Interviewer: What surface of the target does the binder cover?

Designer: A mostly helical patch on a phosphoglycolate phosphatase from Rhizobiaceae, where charged and polar side chains mix with leucines and alanines. The binder is a 90-residue minibinder that lays two helices against it. All the structures and outcomes we discuss come from computation, and none has been measured in an experiment.

Interviewer: The target sequence is: MIRAVVFDRDGTLLDFSGMFLAFVDDLHVRQGLSVPSDRDHVLSLDYWHSIEKGRTIGDILVMDHLDRIPRSYMEQAQFFPGTTDVIRTLSNGGMRLAIASAWVATDQTKCLLVREQVADCFVSVLTRDDLGAEAVACTPSSLEVKLELVQRSLKELEMDPREVAIVGDAPIDIQAGKALAMRTIAVRTGNFRFLGNHLEALAPDHVVASVAELRASEHLT

The starting binder is: NKKKRRRKRRKKRKAFTIEALLNLFFEFLERFLELFEEYIEVKENSDGGDEETEEKIEELGFQLEFLAQLLFDLLEEFFKAIEEFIEESR

The two are predicted to dock like this:
């Protein structure tokens, strides 16, 4: 019986596209360049791969500034449709909720939760910001960060991991859940959109199209 | 004393991470072997030309490639974590 849920943030609860577009647009404006008109291209995997390969905007190496996205543009993020309704329903049903993100911007996340009137539903909100400088200086992998943060979420939730589900859109979420003996639930709203049937190889306990399809009687028993 | 407690906690967390990476590696290796057996069975029982069967073969192939890369990444992370753990223990 599941009594708590740890959610990933980006691609799971939050549609990343708005803050990414705002970031890219702002970089162009600051560099005196025209804002890109082809929004679908900016949001494409090809564009993201170009950033990883060293894309610049004017004089700016984009990959050096990615943490600004959630830190400066969180207000442009939107919950995926139906997500806040499910958050509220789960919380009203007695489910304890947490966020654990391997990215940054804990304070901004909390502010967004207040704006969206669901902050009271969450017991724990953790990001890479909550790791000490020594931990970050060791350059941990995303999986290592996720494992550490989820363990801390479990402590703040005061729950045995066997009573907790992890919900996420990336392999590290399923890997972390399995490593901690948690229920694993994959959503298709983020990174898993592009994996198709590859995600079956990770053997998550459940797959849902979005958090909006999460049902306590089906996925949290 | 405060610095000693922090170092002890970091070392304990790193040891957990090492164990977690190794356990994940073996879990996904077992999964890989299961899918590999299924891939062989489906392929050997195929007459070729059945769209559903060919889609299954393709799907399993992608899953095997995905797991192979994941296994490689987990092992690489494991060795990195081991090196860091030993370095901190000196």
């Amino acid at each position: 019986m599941i009594r708590a849920v740890v959610f990933d943030r980006d691609g799971t609860l939050l549609d990343f596209s708005g803050m990414f577009l705002a970031f890219v647009d702002d970089l162009h404006v600051r560099q005196g360049l025209s804002v890109p008109s082809d929004r679908d291209h900016v949001l494409s995997l090809d564009y993201w791969h170009s950033i990883e390969k060293g894309r610049t905007i004017g004089d700016i190496l984009v990959m050096d500034h990615l943490d600004r996205i959630p830190r400066s543009y969180m207000e442009q993020a939107q919950f995926f449709p139906g997500t806040t309704d499910v958050i509220r329903t789960l919380s009203n049903g007695g489910m304890r909720l947490a966020i654990a993100s391997a990215w940054v911007a804990t304070d901004q996340t909390k502010c967004l939760l207040v704006r969206e009137q669901v902050a009271d539903c969450f017991v724990s909100v953790l990001t890479r910001d909550d790791l000490g400088a020594e931990a970050v200086a060791c350059t941990p992998s995303s999986l290592e960060v996720k494992l550490e943060l989820v363990q801390r979420s479990l402590k703040e939730l005061e729950m045995d991991p066997r009573e907790v589900a992890i919900v996420g859109d990336a392999p590290i979420d399923i890997q972390a859940g399995k490593a901690l003996a948690m229920r694993t639930i994959a959503v298709r709203t983020g990174n898993f959109r592009f994996l198709g049937n590859h995600l079956e190889a990770l053997a998550p306990d459940h797959v849902v199209a979005s958090v909006a399809e999460l049902r306590a009687s089906e996925h949290l028993t | 004393n405060k610095k000693k407690r922090r170092r002890k906690r970091r070392k304990k967390r790193k040891a957990f991470t090492i164990e977690a990476l190794l356990n994940l590696f073996f879990e996904f290796l077992e999964r890989f072997l299961e899918l590999f057996e299924e891939y062989i069975e489906v392929k050997e029982n195929s007459d070729g030309g059945d769209e559903e069967t060919e889609e299954k073969i393709e799907e399993l192939g992608f899953q095997l490639e995905f797991l192979a890369q994941l296994l490689f990444d987990l092992l690489e992370e494991f060795f990195k974590a081991i090196e860091e753990f030993i370095e901190e223990s000196r």

Each trial modifies the incumbent, the best design so far. What happens with L21→V/L24→A in the binder?

Designer: The pair is predicted to be harmless, though no improvement, so the incumbent stays. Both sit on the first helix. L21 only grazes the target's L143, and valine makes no steady contact. L24 lies against the target's Q175, K178 and A179, while alanine keeps only A179. There seems to be some freedom to shrink here.

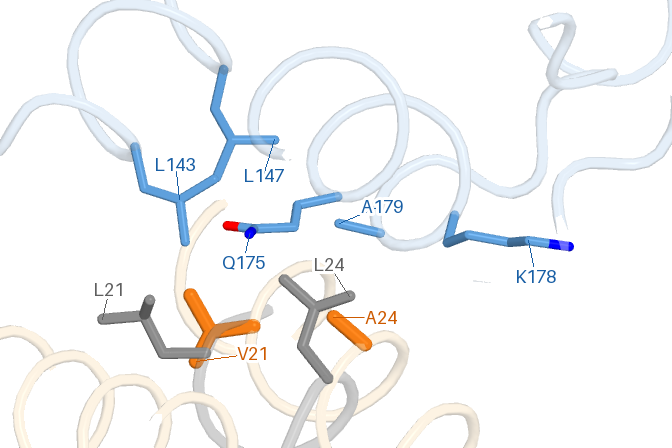
Binder replacements L21→V/L24→A near target L143, Q175, K178 and A179, with old side chains gray, new ones orange and target residues blue. Each close-up shows one of several predicted models, with close polar atoms joined by dashes; the discussion ignores those that don't recur across predictions.

Interviewer: And R6→M/E27→T/L74→G?

Designer: Computed binding is about the same, and the incumbent remains. R6 and L74 make only glancing contacts, which disappear. Threonine gives up E27's packing and salt bridge with the target's K178, so that charge pair appears dispensable.

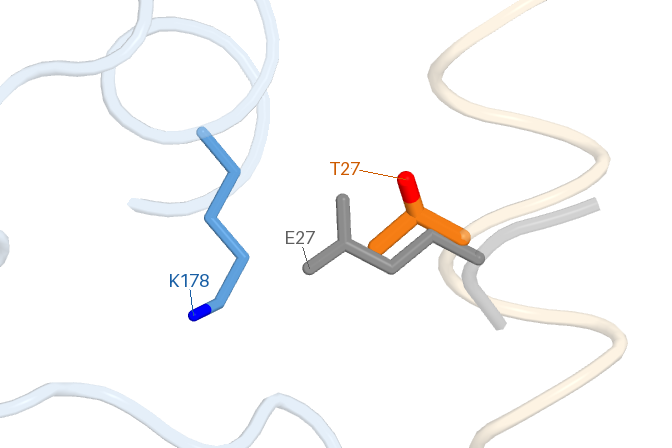
E27→T beside target K178.

Interviewer: What about T17→M/Q63→M?

Designer: This is predicted to boost binding, and it becomes the incumbent. On the first helix, M17 keeps threonine's contact with the target's E144 and also reaches L147. On the second, Q63 hydrogen-bonds to the target backbone at N197 and touches A201; methionine trades that bond for packing along N197, E200 and A201. Long, flexible, nonpolar side chains plausibly cover more surface, though the credit belongs to the pair.

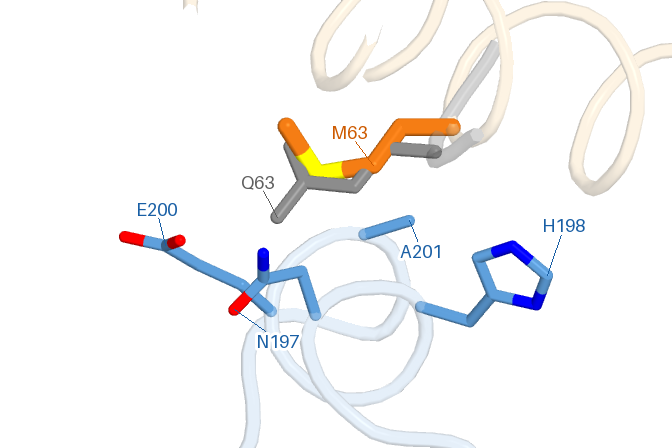
Q63→M among target N197, H198, E200 and A201.

Interviewer: How does L35→A/F66→L fare?

Designer: Computed binding goes down sharply, so both are discarded. Alanine loses L35's contact with the target's A201. On the second helix, F66 spans the target's H198, A201 and L202, whereas leucine reaches only H198. Thinning the nonpolar cover around A201 from both helices is a likely cause.

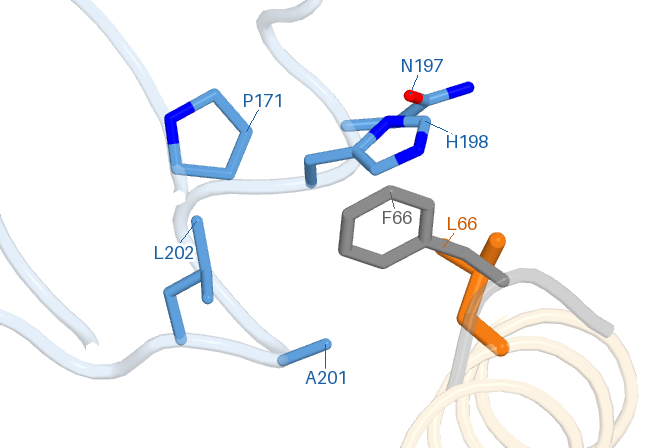
F66→L near target H198, A201 and L202.

Interviewer: Take R10→M/L24→F.

Designer: It is predicted to be very harmful and is set aside. M10 rests on the target's E134, which arginine only brushes. F24 keeps Q175 and A179 but exchanges K178 for L143, and the binder's E77 loses its hydrogen bond to the target's S141. Since alanine is tolerated at 24, I suspect the ring is too bulky, though the trial doesn't isolate it.

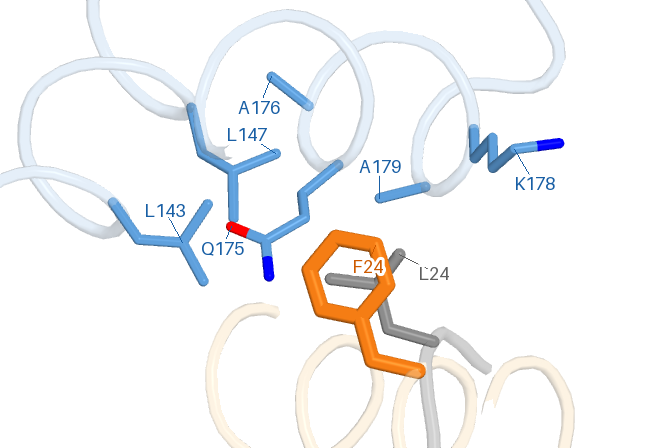
L24→F among target L143, Q175, K178 and A179.

Interviewer: What does F16→L/L24→F/L70→S do?

Designer: It is predicted to diminish binding greatly, and the incumbent stands. The variant has no reliable placement on the target, so I can't describe new contacts. It removes the ring that covers the target's Q151 and L180, enlarges position 24, and puts a small polar group where L70 skims Q175 and L202. Any of these could contribute.

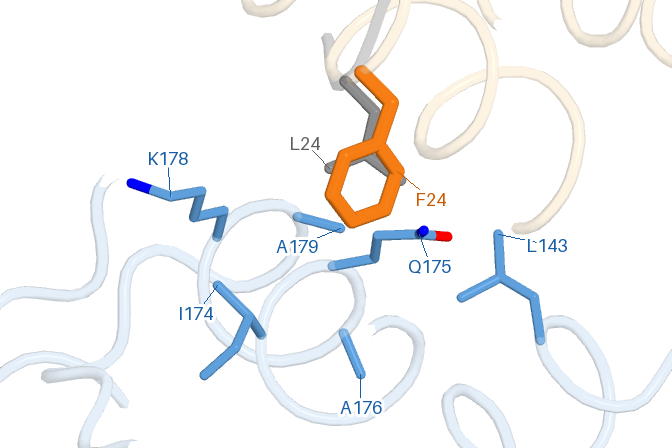
L24→F laid onto the earlier design's pose, near target Q175, K178 and A179.

Interviewer: And F62→W/L67→D/L70→I, all on the second helix?

Designer: Computed binding goes down steeply, with the binder's position too uncertain to read, so none is kept. F62 and L70 have only light contacts in the incumbent, but L67 sits against the target's A201. A carboxylate on that nonpolar spot could be costly, although tryptophan's bulk or isoleucine's branching may also matter.

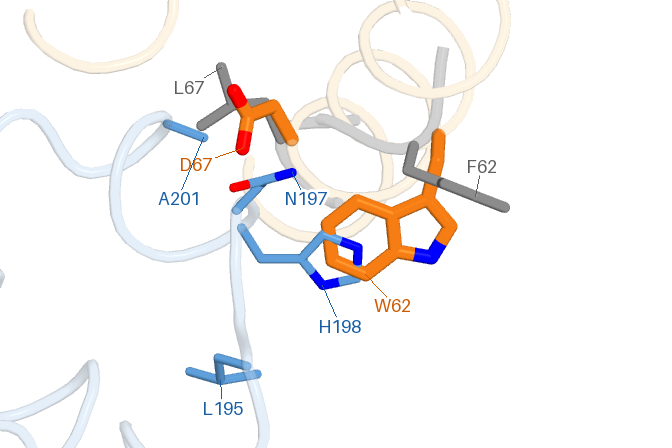
F62→W/L67→D laid onto the earlier design's pose, near target N197, H198 and A201.

Interviewer: How about R13→Y/M63→N?

Designer: Computed binding is essentially unchanged, and the incumbent holds. R13 only grazes the target's E148, while tyrosine spreads over E134, A135, C138 and E148. N63 keeps A201 and hydrogen-bonds to E200, giving up methionine's wider packing. Either both are neutral or their effects cancel.

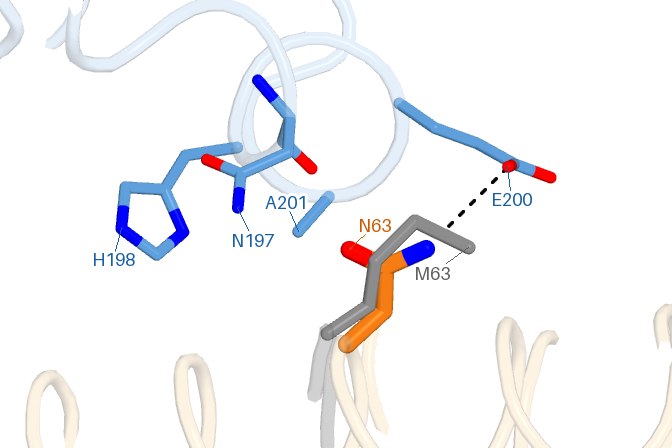
M63→N beside target N197, E200 and A201.

Interviewer: What comes of R9→Y/L21→Q/L70→Q?

Designer: The combination is predicted to be harmful and is dropped. R9 has no steady partner, whereas tyrosine meets the target's E134 and hydrogen-bonds to R152. Q21 brushes E144 instead of L143, and Q70 hydrogen-bonds to Q175. Meanwhile, the binder's E27 and F28 both lose the target's K178. The new polar contacts may not repay the disturbed packing.

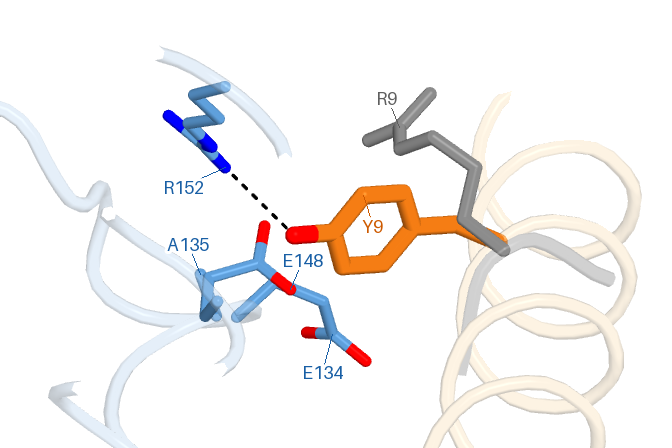
R9→Y near target E134 and R152.

Interviewer: And E59→K/F62→D/K80→R?

Designer: This is predicted to be helpful and becomes the incumbent, keeping both methionines. On the second helix, E59 sits near the target's E200, negative against negative. Lysine turns that into a salt bridge while still touching N197. D62 swaps a faint contact with H198 for a hydrogen bond to N197, and R80 has no steady partner. Better charge and polar matching is the likely explanation, though no replacement is tested alone.

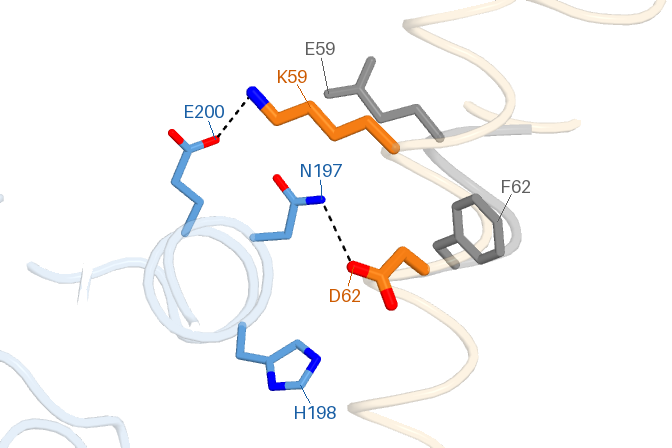
E59→K/F62→D facing target N197, H198 and E200.

Interviewer: What is the effect of R13→M/F32→Y?

Designer: They are predicted to be harmless, without displacing the incumbent. There, R13 forms a salt bridge with the target's E148; methionine merely skims that residue and its neighbours. Position 32 has no lasting target contact with either ring. This salt bridge also seems optional.

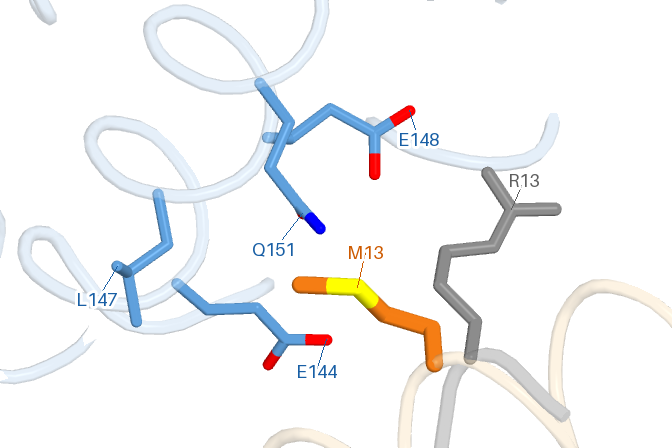
R13→M near target E144, L147, E148 and Q151.

Interviewer: Consider F16→I/L24→W/F66→V.

Designer: Computed binding goes far down, no dependable pose emerges, and the variant is rejected. It removes F16's ring from the target's Q151 and L180, and F66's from P171, H198 and L202. It also puts the largest side chain where leucine meets K178 and A179. Lost packing and crowding are both plausible.

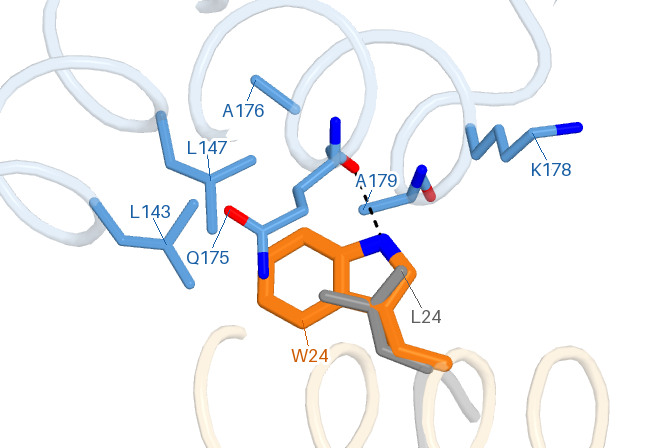
L24→W near target Q175, K178 and A179.

Interviewer: And L24→F/E27→P/F66→Y?

Designer: These are predicted to diminish binding severely and aren't carried forward. F24 touches the target's K178 and A179 just as leucine does, so its contacts explain little. P27 loses K178, but so does the tolerated threonine; proline's tendency to disrupt a helix is the greater concern. Y66 keeps H198 and L202, exchanges P171 for A201, and hydrogen-bonds to Q175. I can't separate their effects.

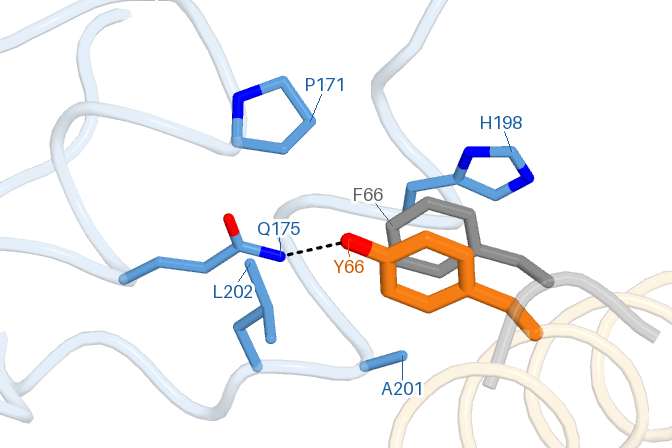
F66→Y among target P171, Q175, H198, A201 and L202.

Interviewer: How does F16→T/L70→E turn out?

Designer: It is predicted to be harmful, leaving the incumbent in place. Threonine loses the target's L180 and hardly reaches Q151. E70 replaces leucine's packing on Q175 with a hydrogen bond, and the binder's K14 and E27 lose their salt bridges. As with glutamine at 70, a new hydrogen bond apparently fails to offset the losses.

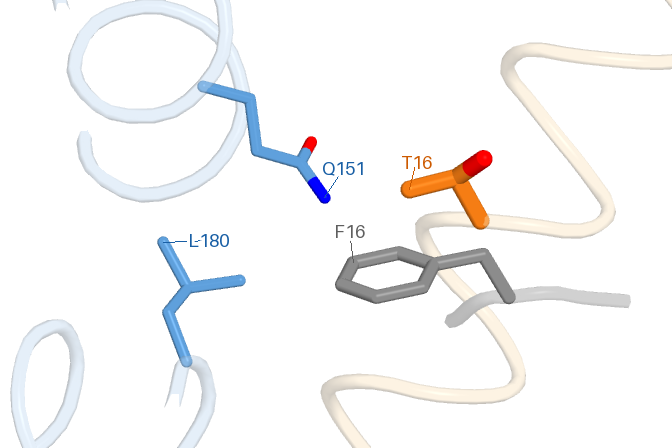
F16→T beside target Q151 and L180.

Interviewer: What about R6→K/F28→L/K56→Y?

Designer: Computed binding stays about level, so the incumbent is retained. K6 gives up arginine's salt bridge with the target's E134. L28 keeps L202 but loses the ring's contacts with Q175 and K178. Neither residue at 56 steadily touches the target. A smaller nonpolar side chain seems adequate at 28.

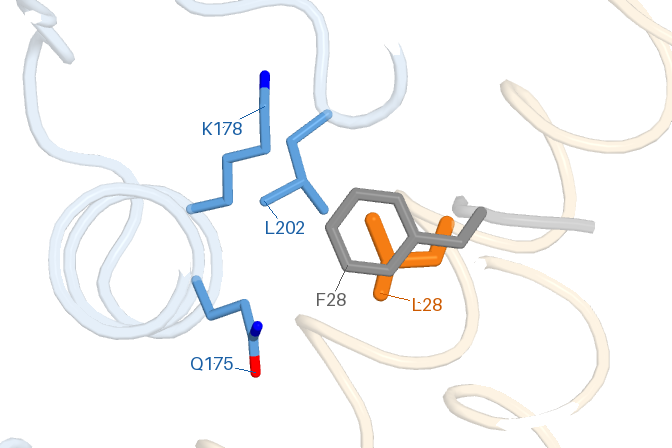
F28→L near target Q175, K178 and L202.

Interviewer: Which design is best overall?

Designer: The one carrying T17→M/E59→K/F62→D/Q63→M/K80→R. It is predicted to bind better than the start, with a confidently modelled interface.

Its sequence is: NKKKRRRKRRKKRKAFMIEALLNLFFEFLERFLELFEEYIEVKENSDGGDEETEEKIEKLGDMLEFLAQLLFDLLEEFFRAIEEFIEESR

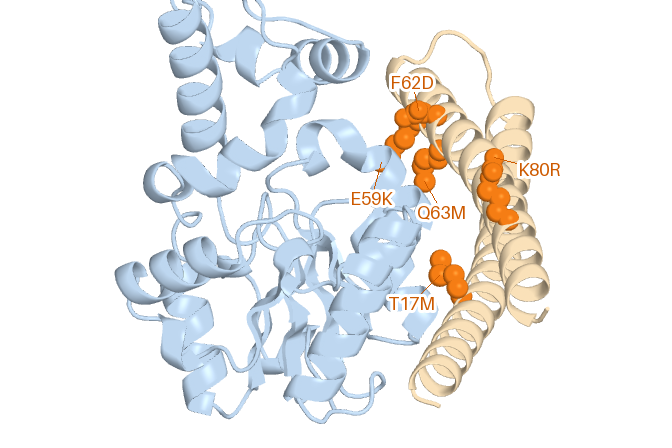
The final complex, with the target pale blue, the binder pale orange and side chains that differ from the start as orange spheres.

Interviewer: So what does this target want from a binder?

Designer: The predictions favor a nonpolar centre with well-matched polar edges, though the replacements come in groups, so each assignment is an inference. Keep binder F16 over target Q151 and L180, and F66 over P171, H198 and L202; every variant altering either fares worse. Leucines at 35, 67 and 70 also look worth keeping, while 28 accepts phenylalanine or leucine.

Methionine is favored at 17, reaching target L147, and at 63, along N197 to A201, where asparagine is also tolerated. Lysine at 59 suits the target's E200, and aspartate at 62 suits N197. The salt bridges from binder positions 6, 13 and 27 appear replaceable.

The predictions argue against aromatic bulk at 24, where leucine or alanine serves, and against proline within the first helix, a charge at 67, or polar side chains at 70.